# Swap by swap: a nanobody against a MerR family regulator

The target is a probable transcriptional regulator of the MerR family from Alphaproteobacteria, or possibly one domain of it: MDDDGEGKLLAISEMSDLFGVTLRTLRFYEEKGLINPVRKGARRFYTSRDVGRMRVILQAKKIGLTLVEIRRVIKLVEGGAPRRDQLLELKSICATQQDLLREQHALLQEQVAEVDSVVDSLEKLIAAS

The starting binder is a 123-residue nanobody: EVQLLESGGGEVQPGGSLRLSCAASGFTLSDYLMSWYRQAPGKQREWVSTIYEGGGALYAESVKGRFTISRDNAKNTLYLQMSSLRAEDTAVYYCATPPYKLLFGRGDEIAYWGQGTLVTVKP

Co-folded model of the target and the binder:
Amino acid sequence: MDDDGEGKLLAISEMSDLFGVTLRTLRFYEEKGLINPVRKGARRFYTSRDVGRMRVILQAKKIGLTLVEIRRVIKLVEGGAPRRDQLLELKSICATQQDLLREQHALLQEQVAEVDSVVDSLEKLIAAS
Amino acid sequence: EVQLLESGGGEVQPGGSLRLSCAASGFTLSDYLMSWYRQAPGKQREWVSTIYEGGGALYAESVKGRFTISRDNAKNTLYLQMSSLRAEDTAVYYCATPPYKLLFGRGDEIAYWGQGTLVTVKP
Repeated sequence: MDDDGEGKLLAISEMSDLFGVTLRTLRFYEEKGLINPVRKGARRFYTSRDVGRMRVILQAKKIGLTLVEIRRVIKLVEGGAPRRDQLLELKSICATQQDLLREQHALLQEQVAEVDSVVDSLEKLIAAS
Repeated sequence: EVQLLESGGGEVQPGGSLRLSCAASGFTLSDYLMSWYRQAPGKQREWVSTIYEGGGALYAESVKGRFTISRDNAKNTLYLQMSSLRAEDTAVYYCATPPYKLLFGRGDEIAYWGQGTLVTVKP
């Protein structure tokens, strides 16, 4: 845990190496307002707040949250609400995503079964030709 | 169940080196950030180093340039290579991880600690 948020700055290459992301990815999240590096001339420097935000972004991305949802999660985590209330809201956001992913998984299973049937039928037609 | 087991501590002369290990079980170590902390007698536990999911690392200013955090994914093991050791590095060293499956945890939500391994740097 880095407790020196405004005093310790990372260059863009250090930030990229820390998270295993490209420079383009870091610039994309800056453009979307999700991370806010400090400018010193032409160079970007990232604070401990930006490091924390990047962790949240990557965690949310891993479970398929959209940029809008990621922004909501960052606002929630950085807000002043009691931690229990934050966790309840995070649970709600993630449970909604869980339901969506389970629905998509079921639909995909149906599509795989249909394609399997089509491939079987095509094999029979080929054999008869 | 998550378990963290530190080893590699011992006595060393000033300027010497030690390599600490933390064997992890119950989760895949490389998917999460992992940290080393230390606690000298009568003092509060202090952060030493963290390795992030991408393999990059951060260090406390007091150990920068002397300590290196790393991991071996095949052995599911975290390491802390310590060199140029000083008397003030004497402490029990702990590895730590956030709660398994707590995706949006804050940095102060360390849920799993190892038992610790003692490093003593002789005066």

Residues are numbered sequentially along each chain, not by an antibody scheme. All the structures and binding outcomes here come from computation, and none has been measured.

The site is mostly helical. From the binder's CDR2 loop, Y52 rests against target L18, F19, V51 and R55, while E53 forms a salt bridge with that arginine. From CDR3, F104 nestles among target V56, Q59, A60, V73, L90 and C94. Each trial is compared with the baseline, the best design so far.

## Trial 1: G56M

Q: How would you characterise the effect of G56M on binding?

A: Unfavourable: predicted binding suffers. G56 in CDR2 only grazes target D17 and L18, and the methionine variant cannot be placed reliably. The loop may need glycine's small size or backbone freedom.

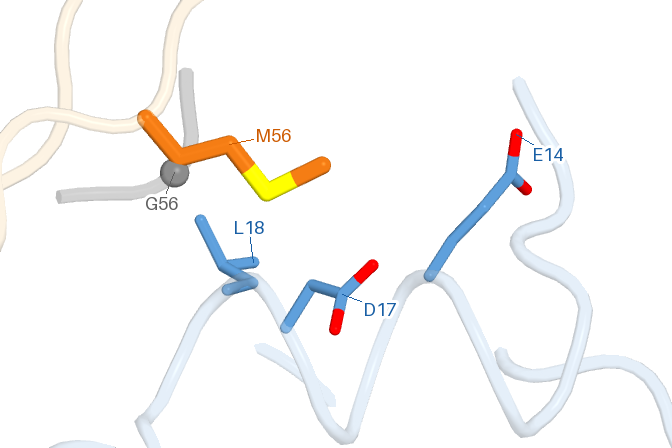
G56M near target E14, D17 and L18, with the old side chain in gray, the new one in orange and target residues in blue. These views use one predicted model apiece and draw its polar contacts as dashes; some don't hold up in repeat predictions, and the text doesn't count them.

## Trial 2: R106P

Q: Is the R106P variant a stronger binder than the baseline, or a weaker one?

A: Neither; it is predicted to bind about equally. R106 in CDR3 lies against target R83, putting like charges together. Proline removes that pairing but finds no lasting contact. The binder also shifts, and its F104 loses target V73 and C94, which may cancel any relief.

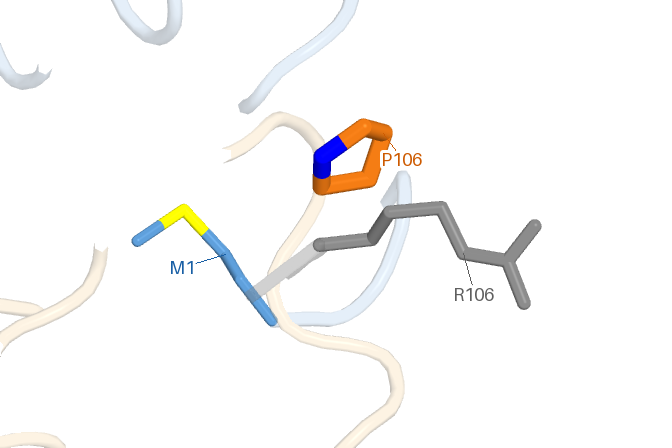
R106P with target M1, the old binder laid onto the new pose.

## Trial 3: L33M

Q: Does L33M reduce the binder's affinity for the target?

A: No, predicted affinity stays about as it is. L33 in CDR1 leans on target R55. Methionine is similarly hydrophobic, but the variant's pose is too uncertain to say whether it does the same job.

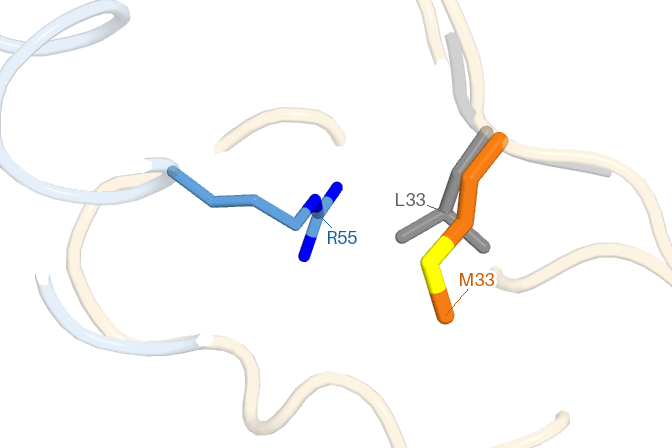
L33M beside target R55.

## Trial 4: Y52I

Q: Is binding impaired by Y52I?

A: No, modelled binding is preserved. Isoleucine keeps the tyrosine's contacts with target L18 and F19 but gives up V51 and R55. The pose moves, so binder Y100 gains a hydrogen bond to target R83 while binder F104 leaves target V73 and C94. The gain may offset the losses.

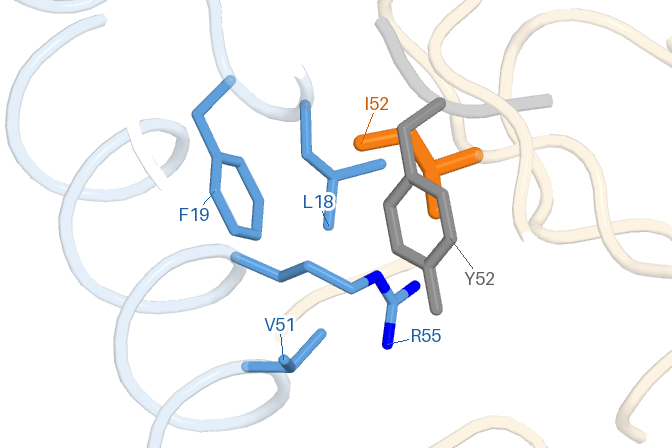
Y52I among target L18, F19, V51 and R55.

## Trial 5: D108V

Q: What is the effect of D108V on binding?

A: Unfavourable: computed binding weakens. D108 in CDR3 only brushes target M1, and with valine no dependable pose emerges. So faint a contact does not explain the loss.

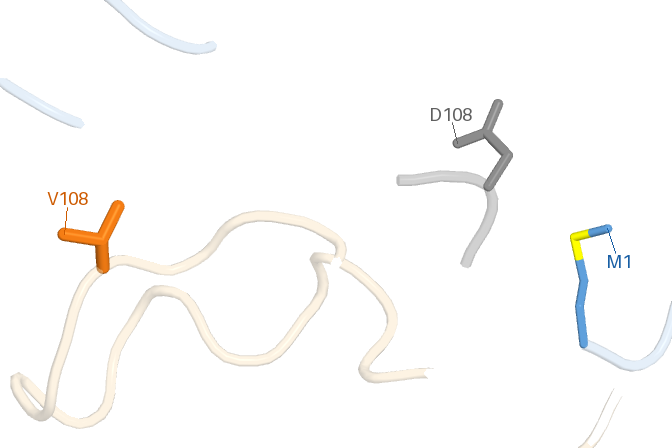
D108V near target M1, the variant laid onto the earlier design's pose.

## Trial 6: G55W

Q: Which better describes the G55W variant, stronger than the baseline or weaker?

A: Weaker, by prediction. Binder G55 has no consistent contact with the target, and the tryptophan variant's placement is uncertain. A large ring may crowd this part of CDR2 or distort a turn that glycine allows.

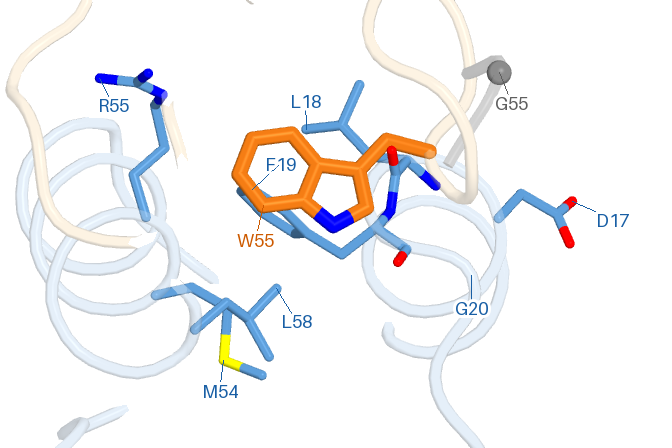
G55W near target L18, F19, R55 and L58, the variant laid onto the earlier design's pose.

## Trial 7: Y52L

Q: Does Y52L lower affinity?

A: No, expected affinity is much the same. Leucine holds target L18 and F19 and lets go of V51 and R55, while binder T50 picks up target M1. With isoleucine also tolerated, covering the hydrophobic patch seems to matter more than having an aromatic ring.

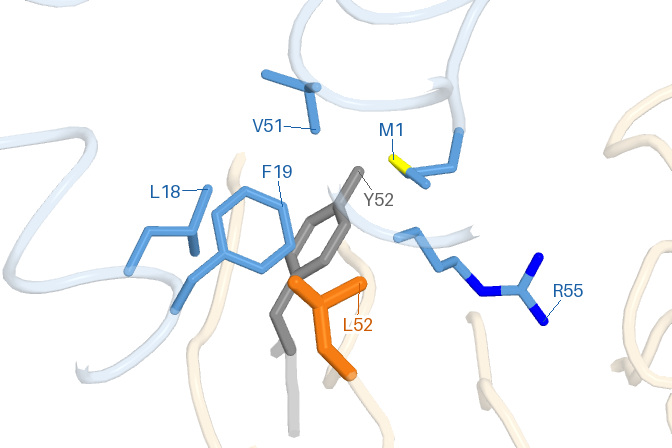
Y52L with target M1, L18, F19, V51 and R55.

## Trial 8: A57M

Q: Does A57M impair binding?

A: Yes, predicted binding is impaired. Binder A57 just reaches target L18, and the methionine variant has no trustworthy pose. Together with G55W and G56M, this suggests that binder positions 55 to 57 take bulk poorly. The starting design is still the baseline.

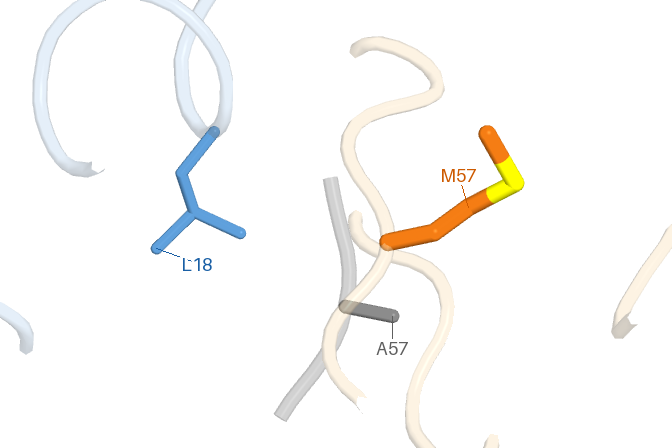
A57M beside target L18.

## Trial 9: L103A

Q: How does L103A affect binding?

A: Favourably: predicted binding improves. L103 in CDR3 lies against target Q59 and I63, whereas alanine sits against R55 and Q59 and makes a backbone hydrogen bond to Q59. The backbone of binder K101 also bonds to that glutamine, though binder F104 loses target C94.

A smaller side chain probably lets the main chain approach the glutamine's amide, which can both donate and accept hydrogen bonds. L103A joins the baseline.

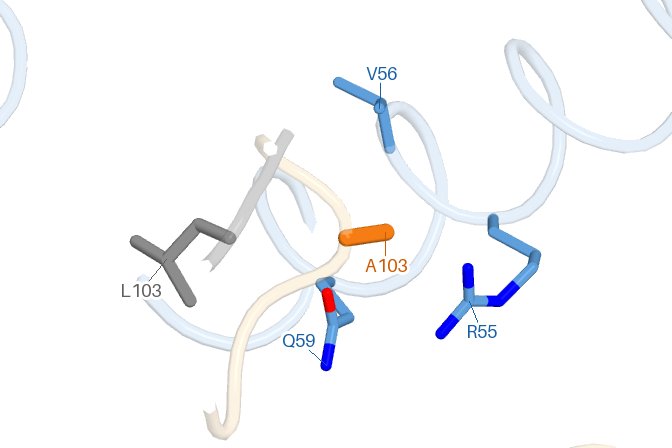
L103A with target R55, V56 and Q59, the old binder laid onto the new pose.

## Trial 10: R106T

Q: Does R106T make a stronger binder or a weaker one?

A: Neither; modelled binding is equivalent. In this baseline, binder R106 only skims target R83, and threonine does likewise, so there may be little repulsion to relieve. Binder Y37 and W47 lose target D2 and D4 respectively, and binder K101 loses its bond to target Q59. The swap is not kept.

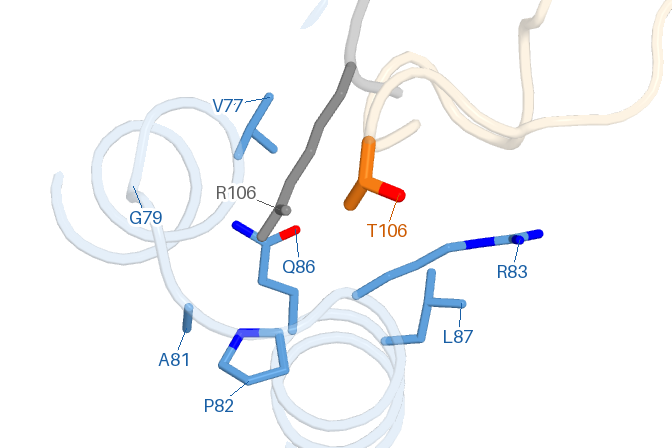
R106T near target V77, R83, Q86 and L87.

## Trial 11: E53S and G107F

Q: Do E53S and G107F together reduce affinity?

A: Yes, predicted affinity falls sharply. Serine lacks the charge behind binder E53's salt bridge to target R55, and phenylalanine adds bulk at binder G107, which has no regular target contact. The variant cannot be placed with confidence, and either swap could be responsible.

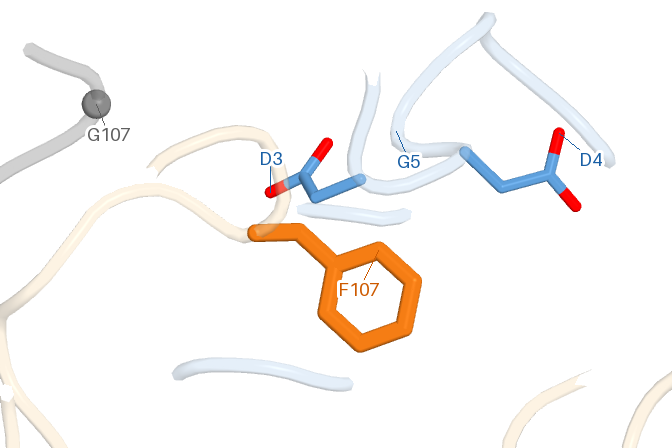
G107F near target D3, D4 and G5, the variant laid onto the earlier design's pose.

## Trial 12: E53S and K101D

Q: Is binding impaired by E53S with K101D?

A: Yes, computed binding is severely impaired, and the pose is again unresolved. Besides removing target R55's partner, this pair reverses the charge at binder K101, whose backbone bonds to target Q59. E53S is common to both large losses, which points to the salt bridge, but it is never tried alone.

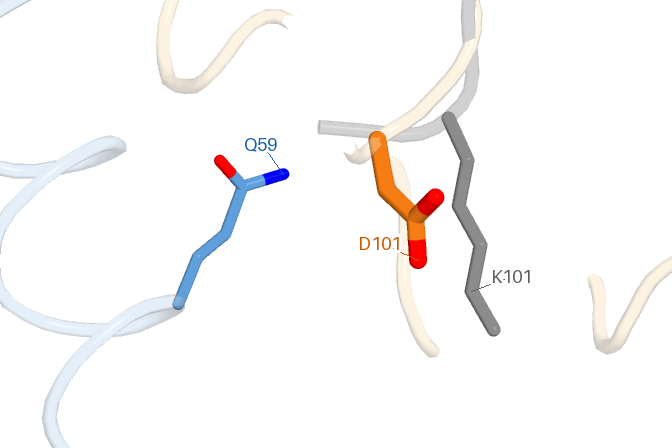
K101D beside target Q59.

## Trial 13: G105V and R106P

Q: How would you characterise the combined effect of G105V and R106P?

A: Favourable: modelled binding improves. Where binder R106 only skims target R83, proline makes a backbone hydrogen bond to it and rests on target Q86. Valine keeps glycine's light touch on target V77 and also brushes R83. Binder F104 regains target C94, while binder Y37 loses target D2.

Replacing glycine and adding proline both restrict a backbone, so the pair may hold CDR3 in a shape that fits. R106P alone is neutral on the starting design, and neither swap can take sole credit. Both enter the baseline.

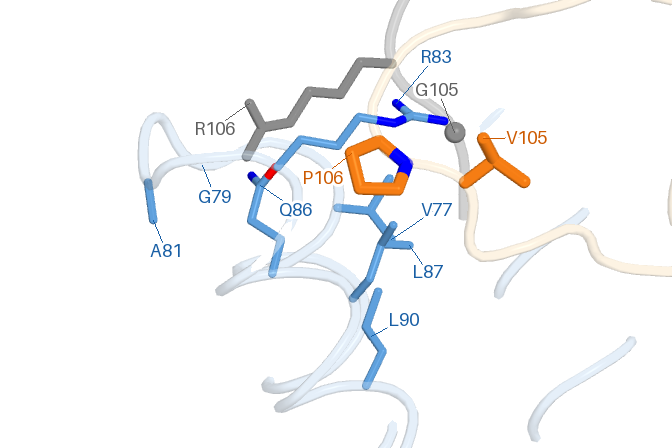
G105V and R106P near target V77, R83, Q86, L87 and L90.

## Trial 14: G54Q

Q: Is the G54Q variant stronger or weaker than the baseline?

A: It is predicted to be stronger. Binder G54 makes no stable contact, but glutamine reaches target F19 and L58. Its methylene groups may cover this hydrophobic surface while the amide stays near water. That apparently outweighs losing binder K101's bond to target Q59 and binder P106's contact with target Q86. G54Q is carried forward.

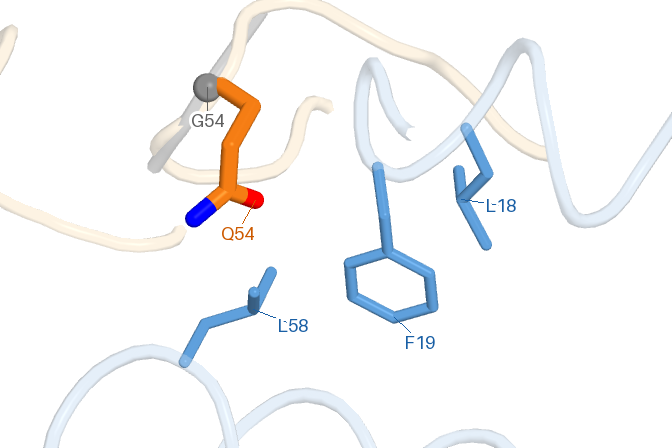
G54Q with target L18, F19 and L58.

## Trial 15: L102T

Q: Does L102T reduce affinity?

A: No, computed affinity is about unchanged. Binder L102 grazes target R55 and Q59, while threonine hydrogen-bonds to Q59. Binder A103 moves its packing from target Q59 to V56, and binder K64 gains a salt bridge with target E14. New polar contacts may only repay the cost of displacing water. The baseline keeps leucine.

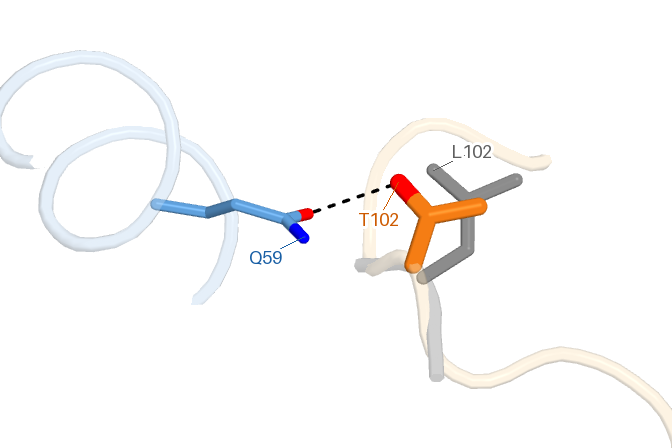
L102T beside target Q59.

## Trial 16: L29I

Q: Is binding harmed by L29I?

A: No, it is predicted to hold. Neither leucine nor isoleucine at this CDR1 position engages the target steadily, so this conservative swap has little to alter at the interface. The baseline stands.

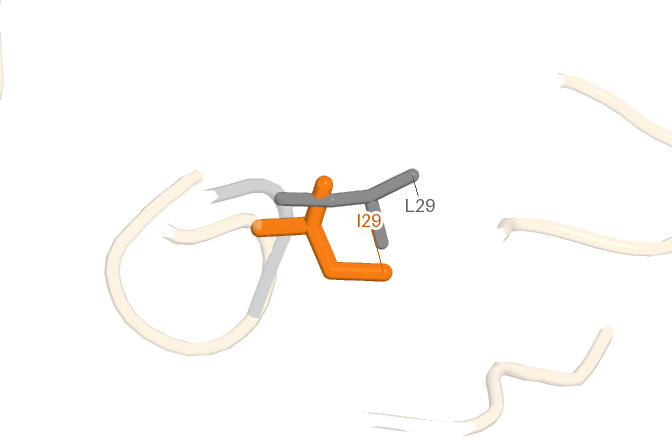
L29I, with no target residue close enough to draw.

## Trial 17: V105L

Q: What effect does V105L have on binding?

A: A neutral one: expected binding is essentially unaltered. Binder V105 lightly touches target V77 and R83. The longer leucine also reaches target L87, but all these contacts remain glancing. Valine stays.

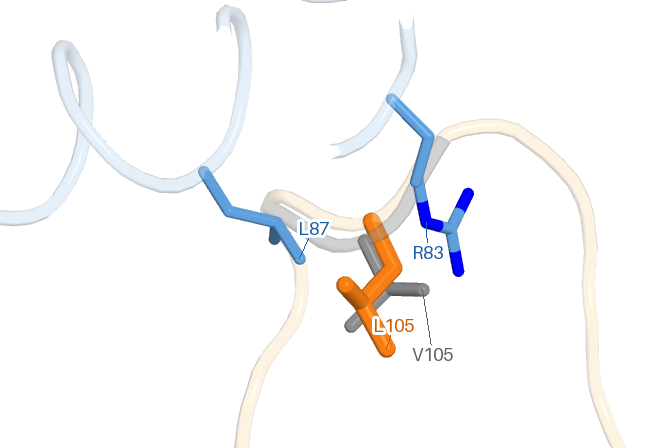
V105L near target R83 and L87.

## Trial 18: L102T and A111L

Q: Which better describes the variant with L102T and A111L, stronger or weaker?

A: Stronger, as modelled. Threonine again replaces leucine's faint contacts with a hydrogen bond to target Q59, and binder A103 again moves its packing from target Q59 to V56. Binder P106 now settles against target Q86 and L87. Binder position 111 has no persistent target contact before or after.

Since L102T alone is neutral on this baseline, A111L makes the difference, either by itself or together with the threonine. It may act indirectly by shaping CDR3. Both swaps are kept.

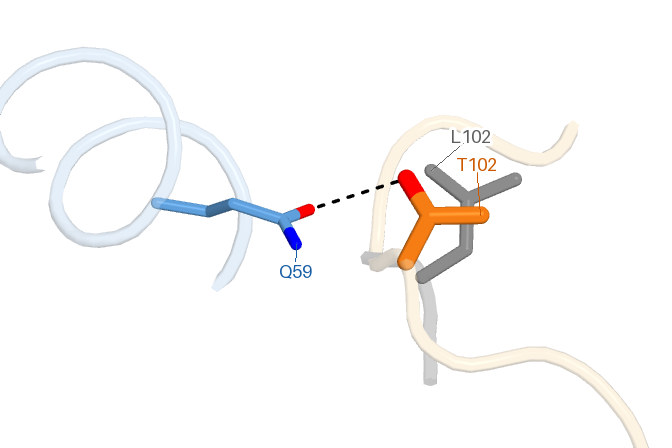
L102T next to target Q59.

## The final design

The best design carries G54Q, L102T, L103A, G105V, R106P and A111L. It has a confidently modelled interface and is predicted to bind far better than the start.

Its sequence is: EVQLLESGGGEVQPGGSLRLSCAASGFTLSDYLMSWYRQAPGKQREWVSTIYEQGGALYAESVKGRFTISRDNAKNTLYLQMSSLRAEDTAVYYCATPPYKTAFVPGDEILYWGQGTLVTVKP

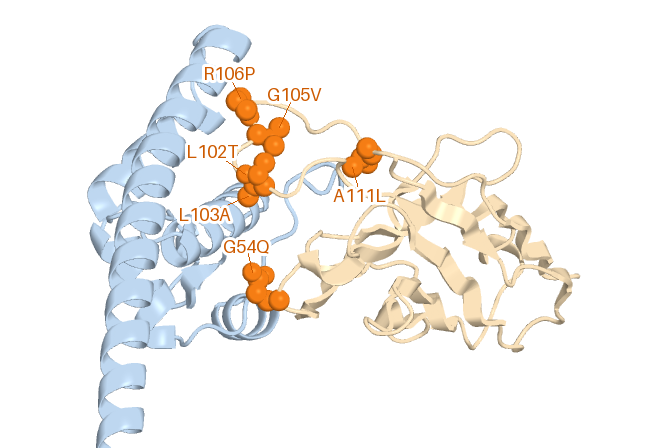
The whole final complex, with the target in pale blue, the binder in pale orange and the side chains that differ from the start as orange spheres.

## What this target wants from a binder

Around target L18 and F19, the predictions favour hydrophobic cover. Tyrosine, leucine or isoleucine serves at binder position 52, binder L58 covers target L10 and L18, and glutamine at binder position 54 extends the contact to target L58. An acidic residue at binder position 53 looks worth keeping opposite target R55, which in the final design also pairs with binder E109.

In CDR3, the large hydrophobic F104 sits among target V56, A60, I63, V73 and C94, though no swap tests it. Beside it, the predictions favour a small residue at 103, whose backbone bonds to target Q59. They also favour valine at 105 together with proline at 106, facing target R83, Q86 and L87, and hydrogen-bonding threonine at 102 together with leucine at 111.

The predictions argue against bulky side chains at binder positions 55 to 57, valine in place of D108, and either pair of swaps that removes E53. They also caution against discarding a neutral swap for good, since both R106P and L102T return as part of a better design.